Tuning a nanobody against a Streptomyces DUF2771 domain-containing protein

The starting design was a nanobody (VHH) that sat with all three CDRs against a DUF2771 domain-containing protein from Streptomyces. Every structure and binding effect described here was computed, not measured.

Target sequence: MTIRRRAAAIGAVTLGLFALAACEKPSPITTVTAGSDSISFEASCYNEGEALGTNEQKKCQNAGSAKTIEVSPETEVRFGVDPKIAEQGWIIAINNQPAINKPIEKTYTYFTGQSFFQAAAQGGQGAKTATVSIIAQGEKPGTTSGVWNFKLKQTD

Starting nanobody: EVQLVESGGGLVQPGGSLRLSCAASGRTSSLLGTAWYRQAPGKGRELVAGIAVLGLTEYADSVKGRFTISRDNAKNTLYLQMNSLRPEDTAVYYCAAQKFGPVDKFGFSPEDMDYWGQGTLVTVSS

Backbone model:
């Protein structure tokens, strides 16, 4: 739900002008780095640390992403998240399937590119692209407060 | 479904080594995480080591530095290399696996494991 912001006064001389200030707080930024390449992006959904509904969470995980990072198997894929996300815990999903069994409670972690491609290929050989989601837990255990999506593409 | 079959247990002297194997068969492409548990006589099952799909590992404090979990995805086999064995390591060792599920259900708690093997006995004694 987007907060529409403060209403602004309308000048008496002009036709119906509104200064609509939709002051929505930006979501926390996630940064993903591989070698010399880096992407930074806002959440697909973020509910200020509070739980998303199940339908909203699924919608946001499936929303796709314009951000892609290319990674060779031997390169580390490095993740950086906001301290608020680390405090509550976050997980990684690959192609909408959880890829870790324990929430990460640090602002930083990394995995080799090979680990991602092995995980993405579990249903078949040779996956070269995967959708990766960072999923923040909500304040209540077992809930989700935010989703960040990006694409990971294998290089040689 | 998925079947898990442990092997490699046996009798070993303190300070010795054993390597446990867990062969998975059936619909193994649905598995996300795998782990070794153990159960000593009169005690509950406890996590020994787990390995997540991304390769993150977790070890019980009592086995860190002595045990190593690994897997061979091509053979659908999970391994536990146990070195510097102590009498306290005597237990039935179980292989367990978690299948895909909602992103809000994960972990190496026994409640989160969908499949269990029959167990293999490891005895460490003089």
């Amino acid at each position: 739900m987007t907060i529409r912001r403060r209403a602004a006064a309308i000048g008496a001389v002009t036709l119906g002008l509104f200064a609509l200030a939709a002051c929505e707080k930006p979501s926390p930024i996630t940064t993903v780095t591989a070698g010399s390449d880096s992407i930074s992006f806002e959440a697909s959904c973020y509910n200020e640390g509070e739980a998303l509904g199940t339908n909203e969470q699924k919608k946001c995980q499936n929303a796709g992403s314009a951000k892609t990072i290319e990674v060779s198997p031997e390169t580390e894929v490095r993740f950086g998240v906001d301290p608020k996300i680390a405090e509550q815990g976050w997980i990684i999903a690959i192609n909408n399937q959880p890829a870790i069994n324990k929430p990460i409670e640090k602002t930083y972690t990394y995995f080799t590119g090979q680990s991602f491609f092995q995980a993405a290929a579990q249903g078949g050989q040779g996956a070269k692209t995967a959708t990766v989601s960072i999923i923040a837990q909500g304040e209540k255990p077992g809930t989700t407060s935010g989703v960040w999506n990006f694409k990971l593409k294998q290089t040689d | 479904e998925v079947q898990l079959v442990e092997s490699g247990g046996g009798l070993v002297q303190p300070g010795g080594s054993l390597r446990l194997s867990c062969a998975a068969s059936g619909r193994t492409s649905s598995l996300l995480g795998t782990a070794w548990y153990r159960q000593a006589p009169g005690k509950g099952r406890e996590l020994v080591a787990g390995i997540a799909v991304l390769g993150l590992t977790e070890y019980a404090d009592s086995v860190k530095g002595r045990f190593t979990i690994s897997r061979d995805n091509a053979k659908n086999t999970l391994y536990l290399q146990m070195n510097s064995l102590r009498p306290e390591d005597t237990a039935v060792y179980y292989c367990a696996a978690q299948k895909f599920g909602p992103v809000d259900k994960f972990g190496f708690s026994p409640e989160d494991m969908d499949y269990w093997g029959q167990g293999t006995l490891v005895t460490v004694s003089s």

Numbering runs sequentially along each chain rather than by an antibody scheme. The nanobody gathered around the target's loop from Gln97 to Pro103. In CDR2, Leu54 nestled among target Ile92, Ile94, Ala99, Ile100, Phe111, Ser115 and Phe116 and shared a backbone hydrogen bond with Ala99. CDR1 reached target Pro98, and CDR3 lay along the loop.

The first mutant, Leu31Val + Ala52Lys + Leu54Tyr, ranked worse than the start. Ala52 had rested against target Ile100 and Asn101, and Leu54 in its hydrophobic pocket, so larger side chains may have crowded both sites. The mutant could not be placed reliably, leaving its contacts unknown.

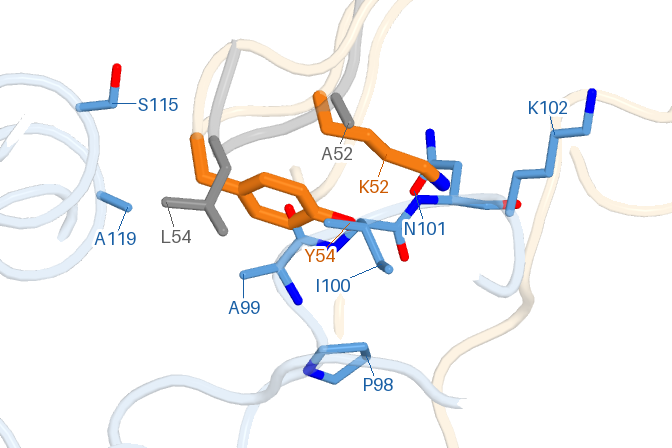
Leu54Tyr and Ala52Lys are overlaid on the earlier pose, with old side chains gray, new ones orange and target residues, including Ala99, Ile100 and Asn101, blue. In every panel, a dashed line is a polar contact in that particular model; a bond that most other predictions lack is treated as absent in the text.

Leu32Glu + Gly107His + Phe108Leu underperformed in silico, with no dependable binding mode. Leu32 had touched target Pro98, an unpromising neighbor for a carboxylate. Gly107 had made a backbone hydrogen bond with target Asn101 and Phe108 had leaned on that residue, so any of the substitutions could have been responsible.

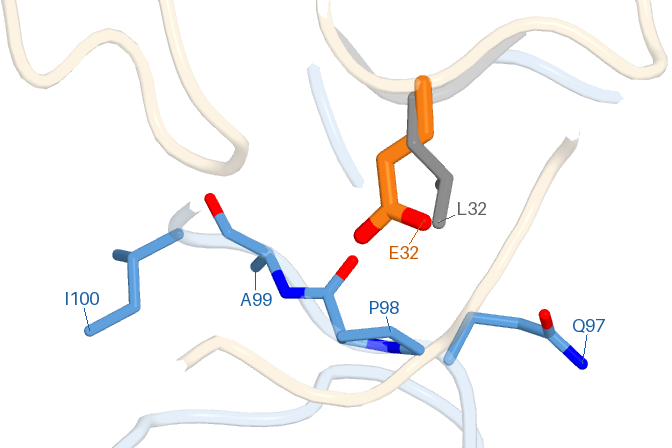
Leu32Glu is laid onto the earlier pose beside target Gln97 through Ile100.

With Val103Leu + Gly107Lys + Phe108Ala, predicted affinity fell. The original residues had met target Pro98 and Asn101. The new geometry was uncertain, but replacing a flexible glycine and removing an aromatic ring may have altered how CDR3 met the loop.

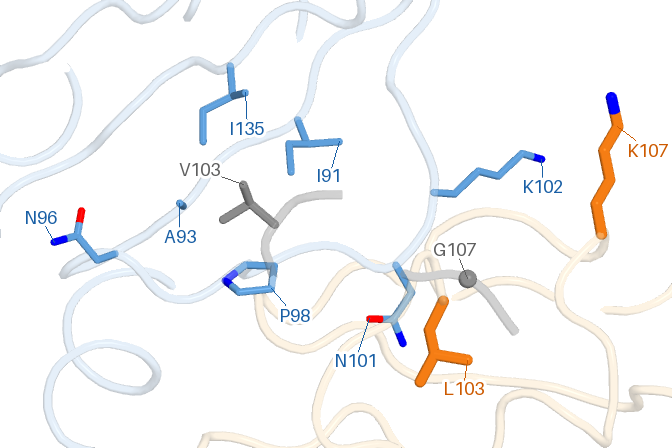
Val103Leu and Gly107Lys appear on the earlier pose near target Pro98, Asn101 and Lys102.

Ser29Gly + Leu56Gly ranked worse and gave no trustworthy complex. Ser29 had only grazed target Gln122, whereas Leu56 had covered target Ile100 and Phe111. Glycine cannot supply that hydrophobic cover, a plausible reason for the loss.

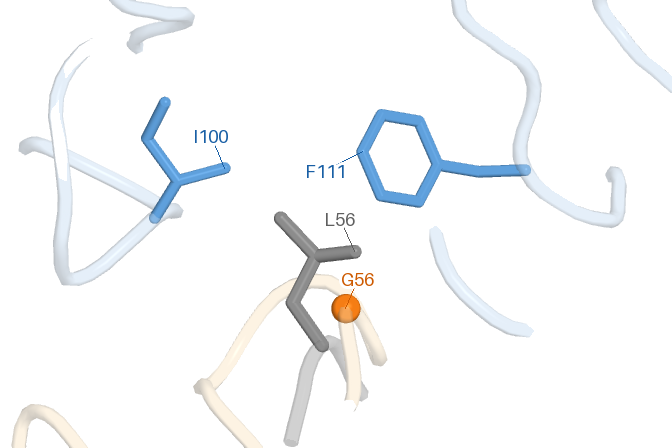
Leu56Gly is shown with target Ile100 and Phe111.

Val53His + Pro102Ile lowered predicted affinity. Val53 had fitted against target Ala99 and Ala119, and Pro102 had brushed target Pro98. Without a reliable new structure, I could not separate the histidine's effect from the loss of proline's backbone restraint.

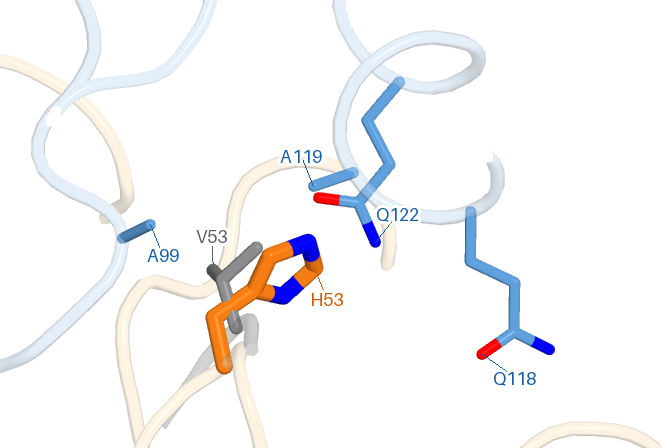
Val53His is shown near target Ala99, Ala119 and Gln122.

Next came Leu54Phe + Phe106Trp, which underperformed in silico and left the orientation unresolved. Both substitutions enlarged side chains already in contact, Leu54 in its pocket and Phe106 against target Ile91, Asn101, Lys102 and Pro103. Together with the earlier tyrosine, this suggested that the pocket had little room for a ring, though neither aromatic was tested alone.

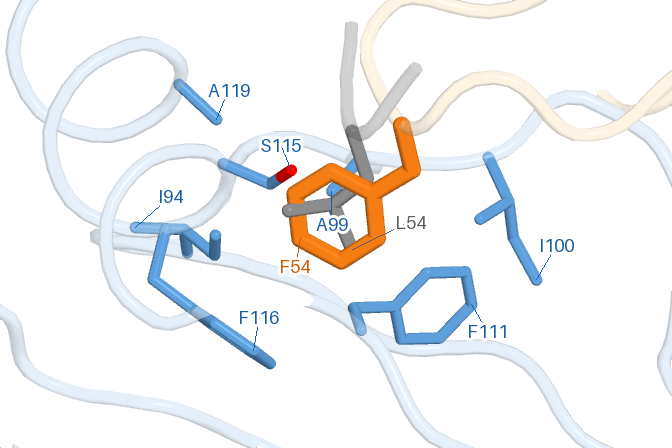
Leu54Phe is shown among target Ile94, Ile100, Phe111 and Phe116.

Gly101Tyr + Val103Thr + Phe106Leu ranked level with the start and was not kept. Tyr101 reached target Ala99, where glycine had only skimmed Gln97 and Pro98. Thr103 loosened the contact with target Pro98, and Leu106 held target Asn101 through Pro103 but let go of Ile91. Gains and losses may have cancelled.

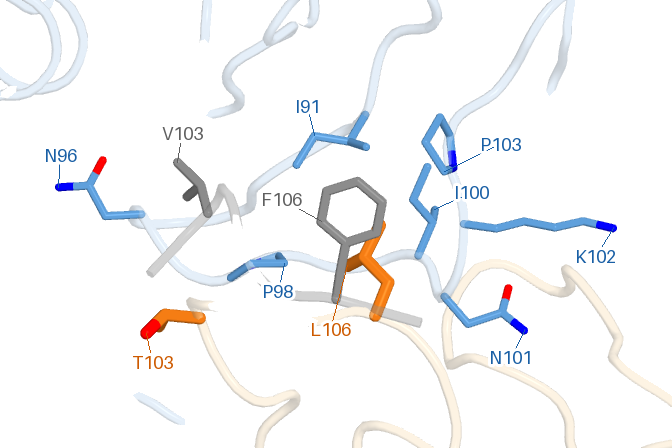
Phe106Leu and Val103Thr are shown with target Ile91, Pro98, Asn101 and Pro103.

For Leu56Arg + Val103Ser, predicted affinity fell, and no clear placement emerged. Leu56 had lain against target Ile100 and Phe111, and Val103 against target Pro98. A charge and a small hydroxyl probably matched those nonpolar surfaces less well.

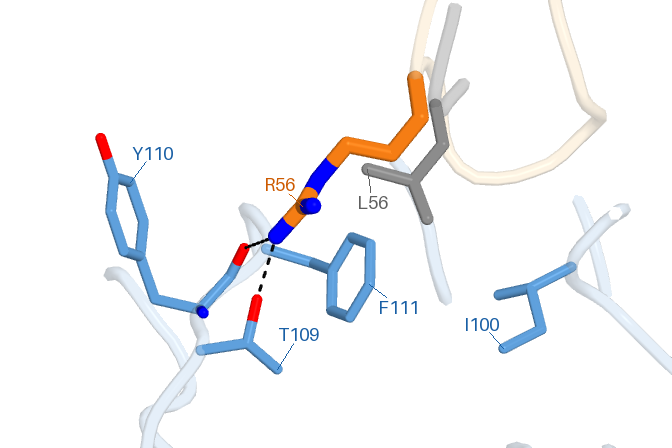
Leu56Arg is shown beside target Ile100, Tyr110 and Phe111.

Leu31Asn + Val53Tyr + Phe106His ranked worse. Leu31 had made no lasting contact, which pointed tentatively to the bulky ring beside target Ala99 and Ala119 or the more polar one beside target Ile91 and Pro103. The modelled complex was too uncertain to tell.

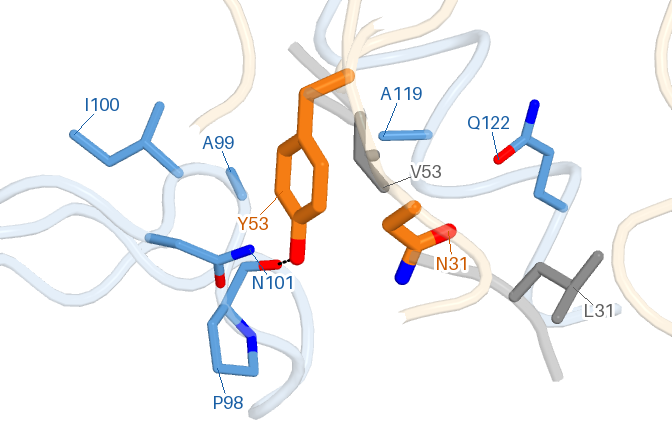
Val53Tyr and Leu31Asn are shown with target Ala99, Ala119 and Gln122.

Gly33Ala + Ala52Asp + Phe106Arg ranked far better and became the working design. Ala33 met target Asn101, where glycine had offered no stable contact. Asp52 stayed against target Ile100 and hydrogen-bonded to the backbone of Asn101, a natural role for a short carboxylate facing an exposed amide. Arg106 gave up the phenylalanine's packing and merely brushed target Asn101. Elsewhere, binder Leu32 gained target Ile100 and Asn101, and binder Glu58 formed a salt bridge with target Lys102. A closer fit around the loop likely explained the gain, but no single substitution could be credited.

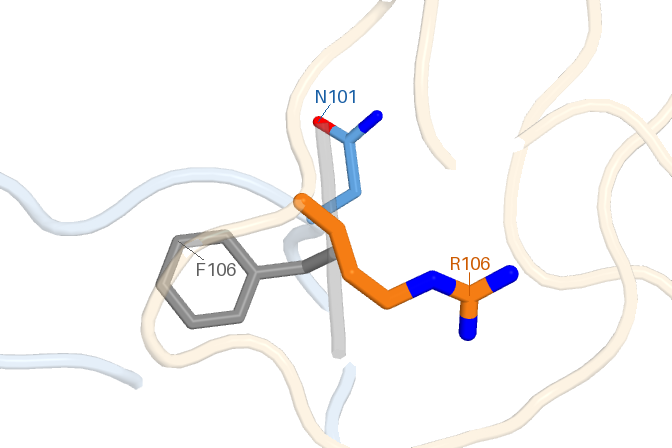
Phe106Arg is shown beside target Asn101, with the old binder laid onto the new pose.

On that background, Leu31Tyr + Phe100Trp + Gly101Asp underperformed in silico. Trp100 kept the phenylalanine's contact with target Gln97, added a hydrogen bond to it and reached target Ala119, Gln122 and Gly123. Tyr31, like leucine, only grazed target Gln122. Asp101 lost the glycine's light touch on target Pro98, and binder Val103 came away from target Ile91. Those losses may have outweighed the tryptophan's wider reach.

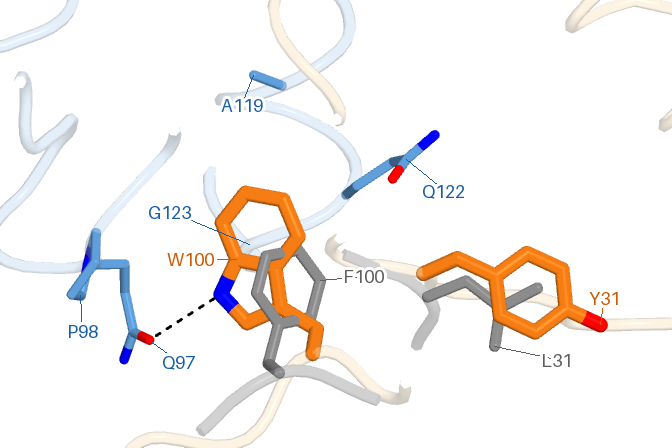
Phe100Trp and Leu31Tyr are shown near target Gln97, Ala119 and Gln122, with the old binder laid onto the new pose.

With Leu31Ile + Val53Arg, predicted affinity rose, and both substitutions were carried forward. Valine had simply rested on target Ala99. Arg53 lay along target Ala99, Ala119 and Gln122, hydrogen-bonding to Gln122 and to the backbones of Gln97, Pro98 and Ala119. Its flexible stem and donor-rich tip seemed well suited to reaching those carbonyls. The backbones of binder Ile31 and Ser29 also gained hydrogen bonds to target Gln122, which Leu31 had scarcely reached.

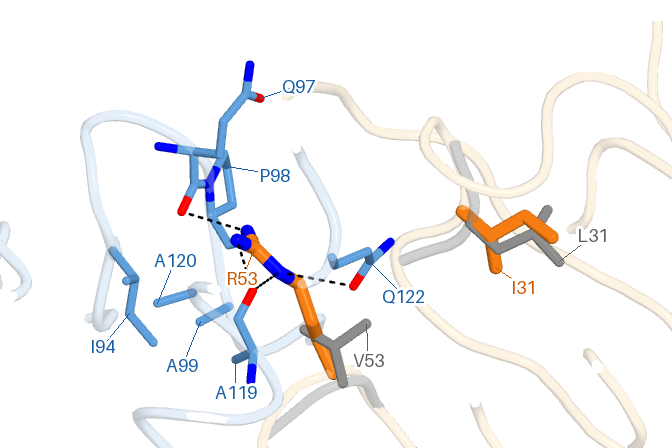
Val53Arg and Leu31Ile are shown with target Gln97, Pro98, Ala99, Ala119 and Gln122.

Lys105Arg left predicted affinity about unchanged and was not adopted. The lysine had no persistent contact, and the arginine only skimmed target Pro103, while binder Asp104 lost a backbone hydrogen bond to target Gln137. Keeping the same charge at the edge of the interface apparently changed little.

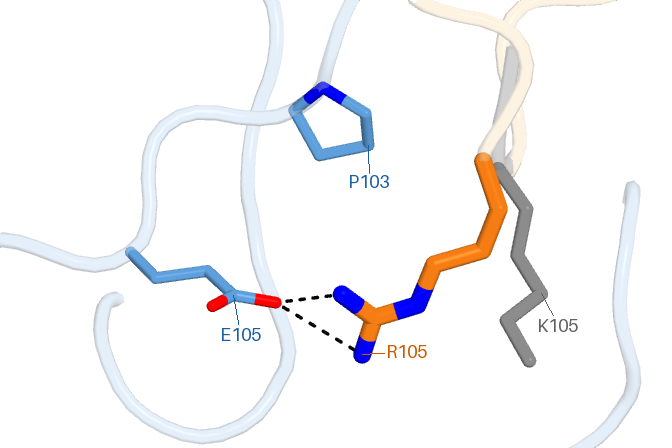
Lys105Arg is shown near target Pro103 and Glu105.

Ser29Tyr + Leu32Thr + Gly107Gln ranked far worse and could not be positioned with confidence. Leu32 had spanned target Pro98 through Asn101, while the backbones of Ser29 and Gly107 had bonded to target Gln122 and Asn101, respectively. Threonine may have been too short and polar to replace the leucine, and the larger residues may have disturbed those backbone bonds.

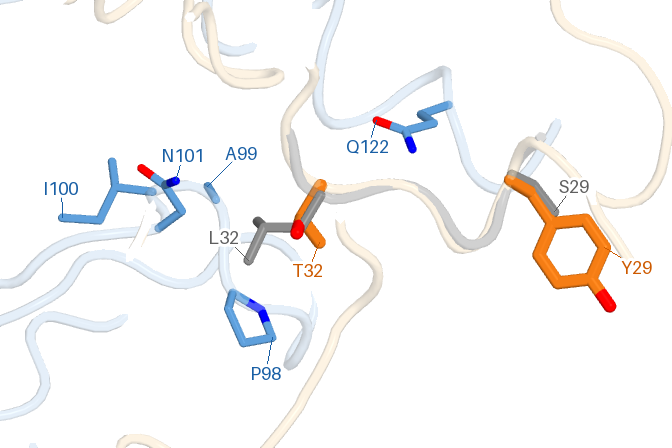
Leu32Thr and Ser29Tyr are overlaid on the earlier pose with target Pro98 through Asn101 and Gln122.

Phe100Thr, on its own, outperformed the working design in silico and was kept. The ring had pressed against target Gln97, whereas threonine only lightly touched Gln97 and Pro98. Further along CDR3, Val103 and Lys105 settled onto target Pro103, and binder Lys105 formed a salt bridge with target Glu105, although binder Asp104 lost its contacts with target Gln137 and Gly142. The benefit was probably indirect, with the smaller residue letting CDR3 shift.

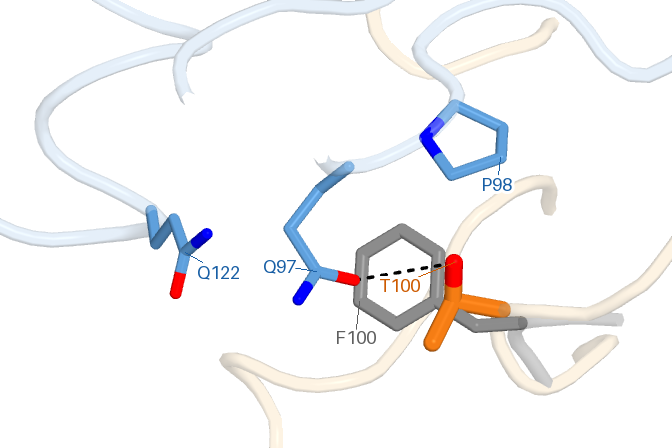
Phe100Thr is shown beside target Gln97, Pro98 and Gln122.

After Arg53Leu + Phe108Thr, predicted affinity fell sharply. In the updated working design, Arg53 had been modelled against target Ala99 and Ala119 with a backbone hydrogen bond to Ala99. Leucine preserved all of that and also reached target Gln122, so the contacts at this position did not explain the drop. Thr108, however, hardly reached target Asn101, which the phenylalanine had covered. Binder Asp52 lost its bond to that residue's backbone, and binder Val103 left target Asn101 and Lys102 for Ile135. The hold around target Asn101 may have weakened, despite a backbone bond gained by binder Gly107.

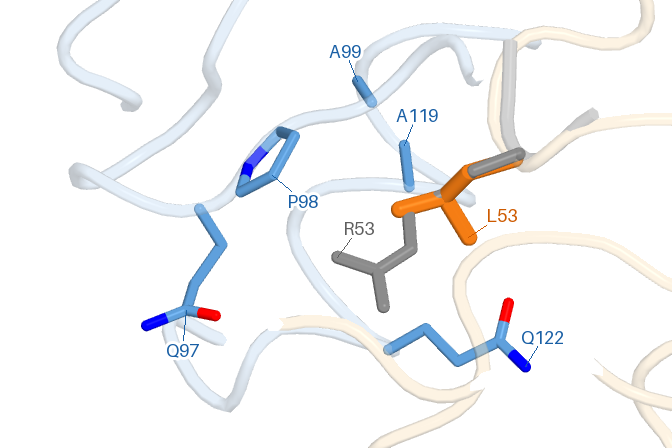
Arg53Leu is shown with target Ala99, Ala119 and Gln122.

Asp52Val + Glu58Met + Gly107Ser ranked worse than the working design. Val52 still lay against target Ile100 and Asn101 but could not make the aspartate's hydrogen bond, and Met58 gave up the salt bridge to target Lys102. Ser107 improved on glycine's faint contacts, with a backbone bond to target Asn101 and packing against Lys102. Meanwhile, binder Arg53 lost its backbone bond with target Ala99, and binder Leu56 left target Ile100 and Phe111. The two acids had probably helped keep CDR2 in register.

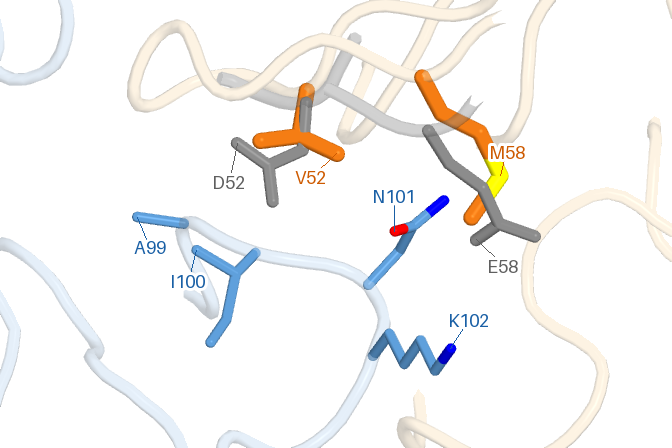
Asp52Val and Glu58Met are shown with target Ala99 through Lys102.

The best design overall carried Leu31Ile + Gly33Ala + Ala52Asp + Val53Arg + Phe100Thr + Phe106Arg. It ranked far better than the start, and its interface was predicted with confidence.

Final nanobody: EVQLVESGGGLVQPGGSLRLSCAASGRTSSILATAWYRQAPGKGRELVAGIDRLGLTEYADSVKGRFTISRDNAKNTLYLQMNSLRPEDTAVYYCAAQKTGPVDKRGFSPEDMDYWGQGTLVTVSS

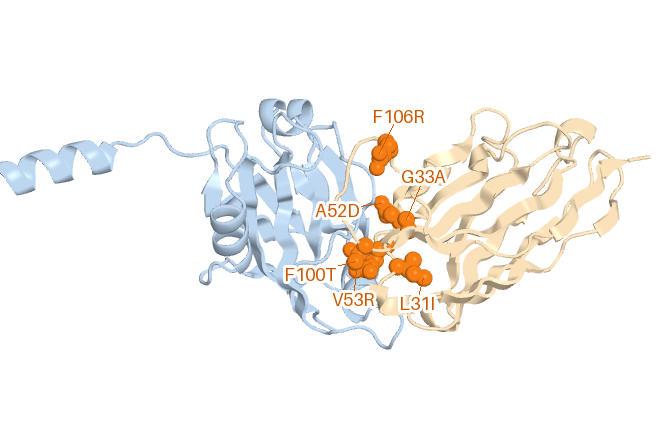
The whole final complex is shown with the target pale blue, the binder pale orange and the side chains that differ from the start as orange spheres.

Against this target, the predictions favored an aliphatic core with well-placed polar partners around it. On the binder, that meant Leu54 in the hydrophobic pocket, Leu56 over target Ile100 and Phe111, and Leu32 and Val103 along the loop. Target Asn101 was best served by a small Ala33, an aromatic Phe108 and a short acceptor, Asp52, at its backbone. The favored design also had a long, flexible Arg53 beside target Ala99 and Ala119, a small residue at binder position 100, and complementary charges, with Glu58 facing target Lys102 and Lys105 facing target Glu105.

The predictions disfavored mutants with rings at binder positions 53 or 54, polar replacements for Leu32, glycine or arginine at 56, smaller residues at 108, any tested replacement of Gly107, or the loss of both CDR2 acids. All of those came alongside other substitutions, so they are best treated as cautions rather than isolated effects.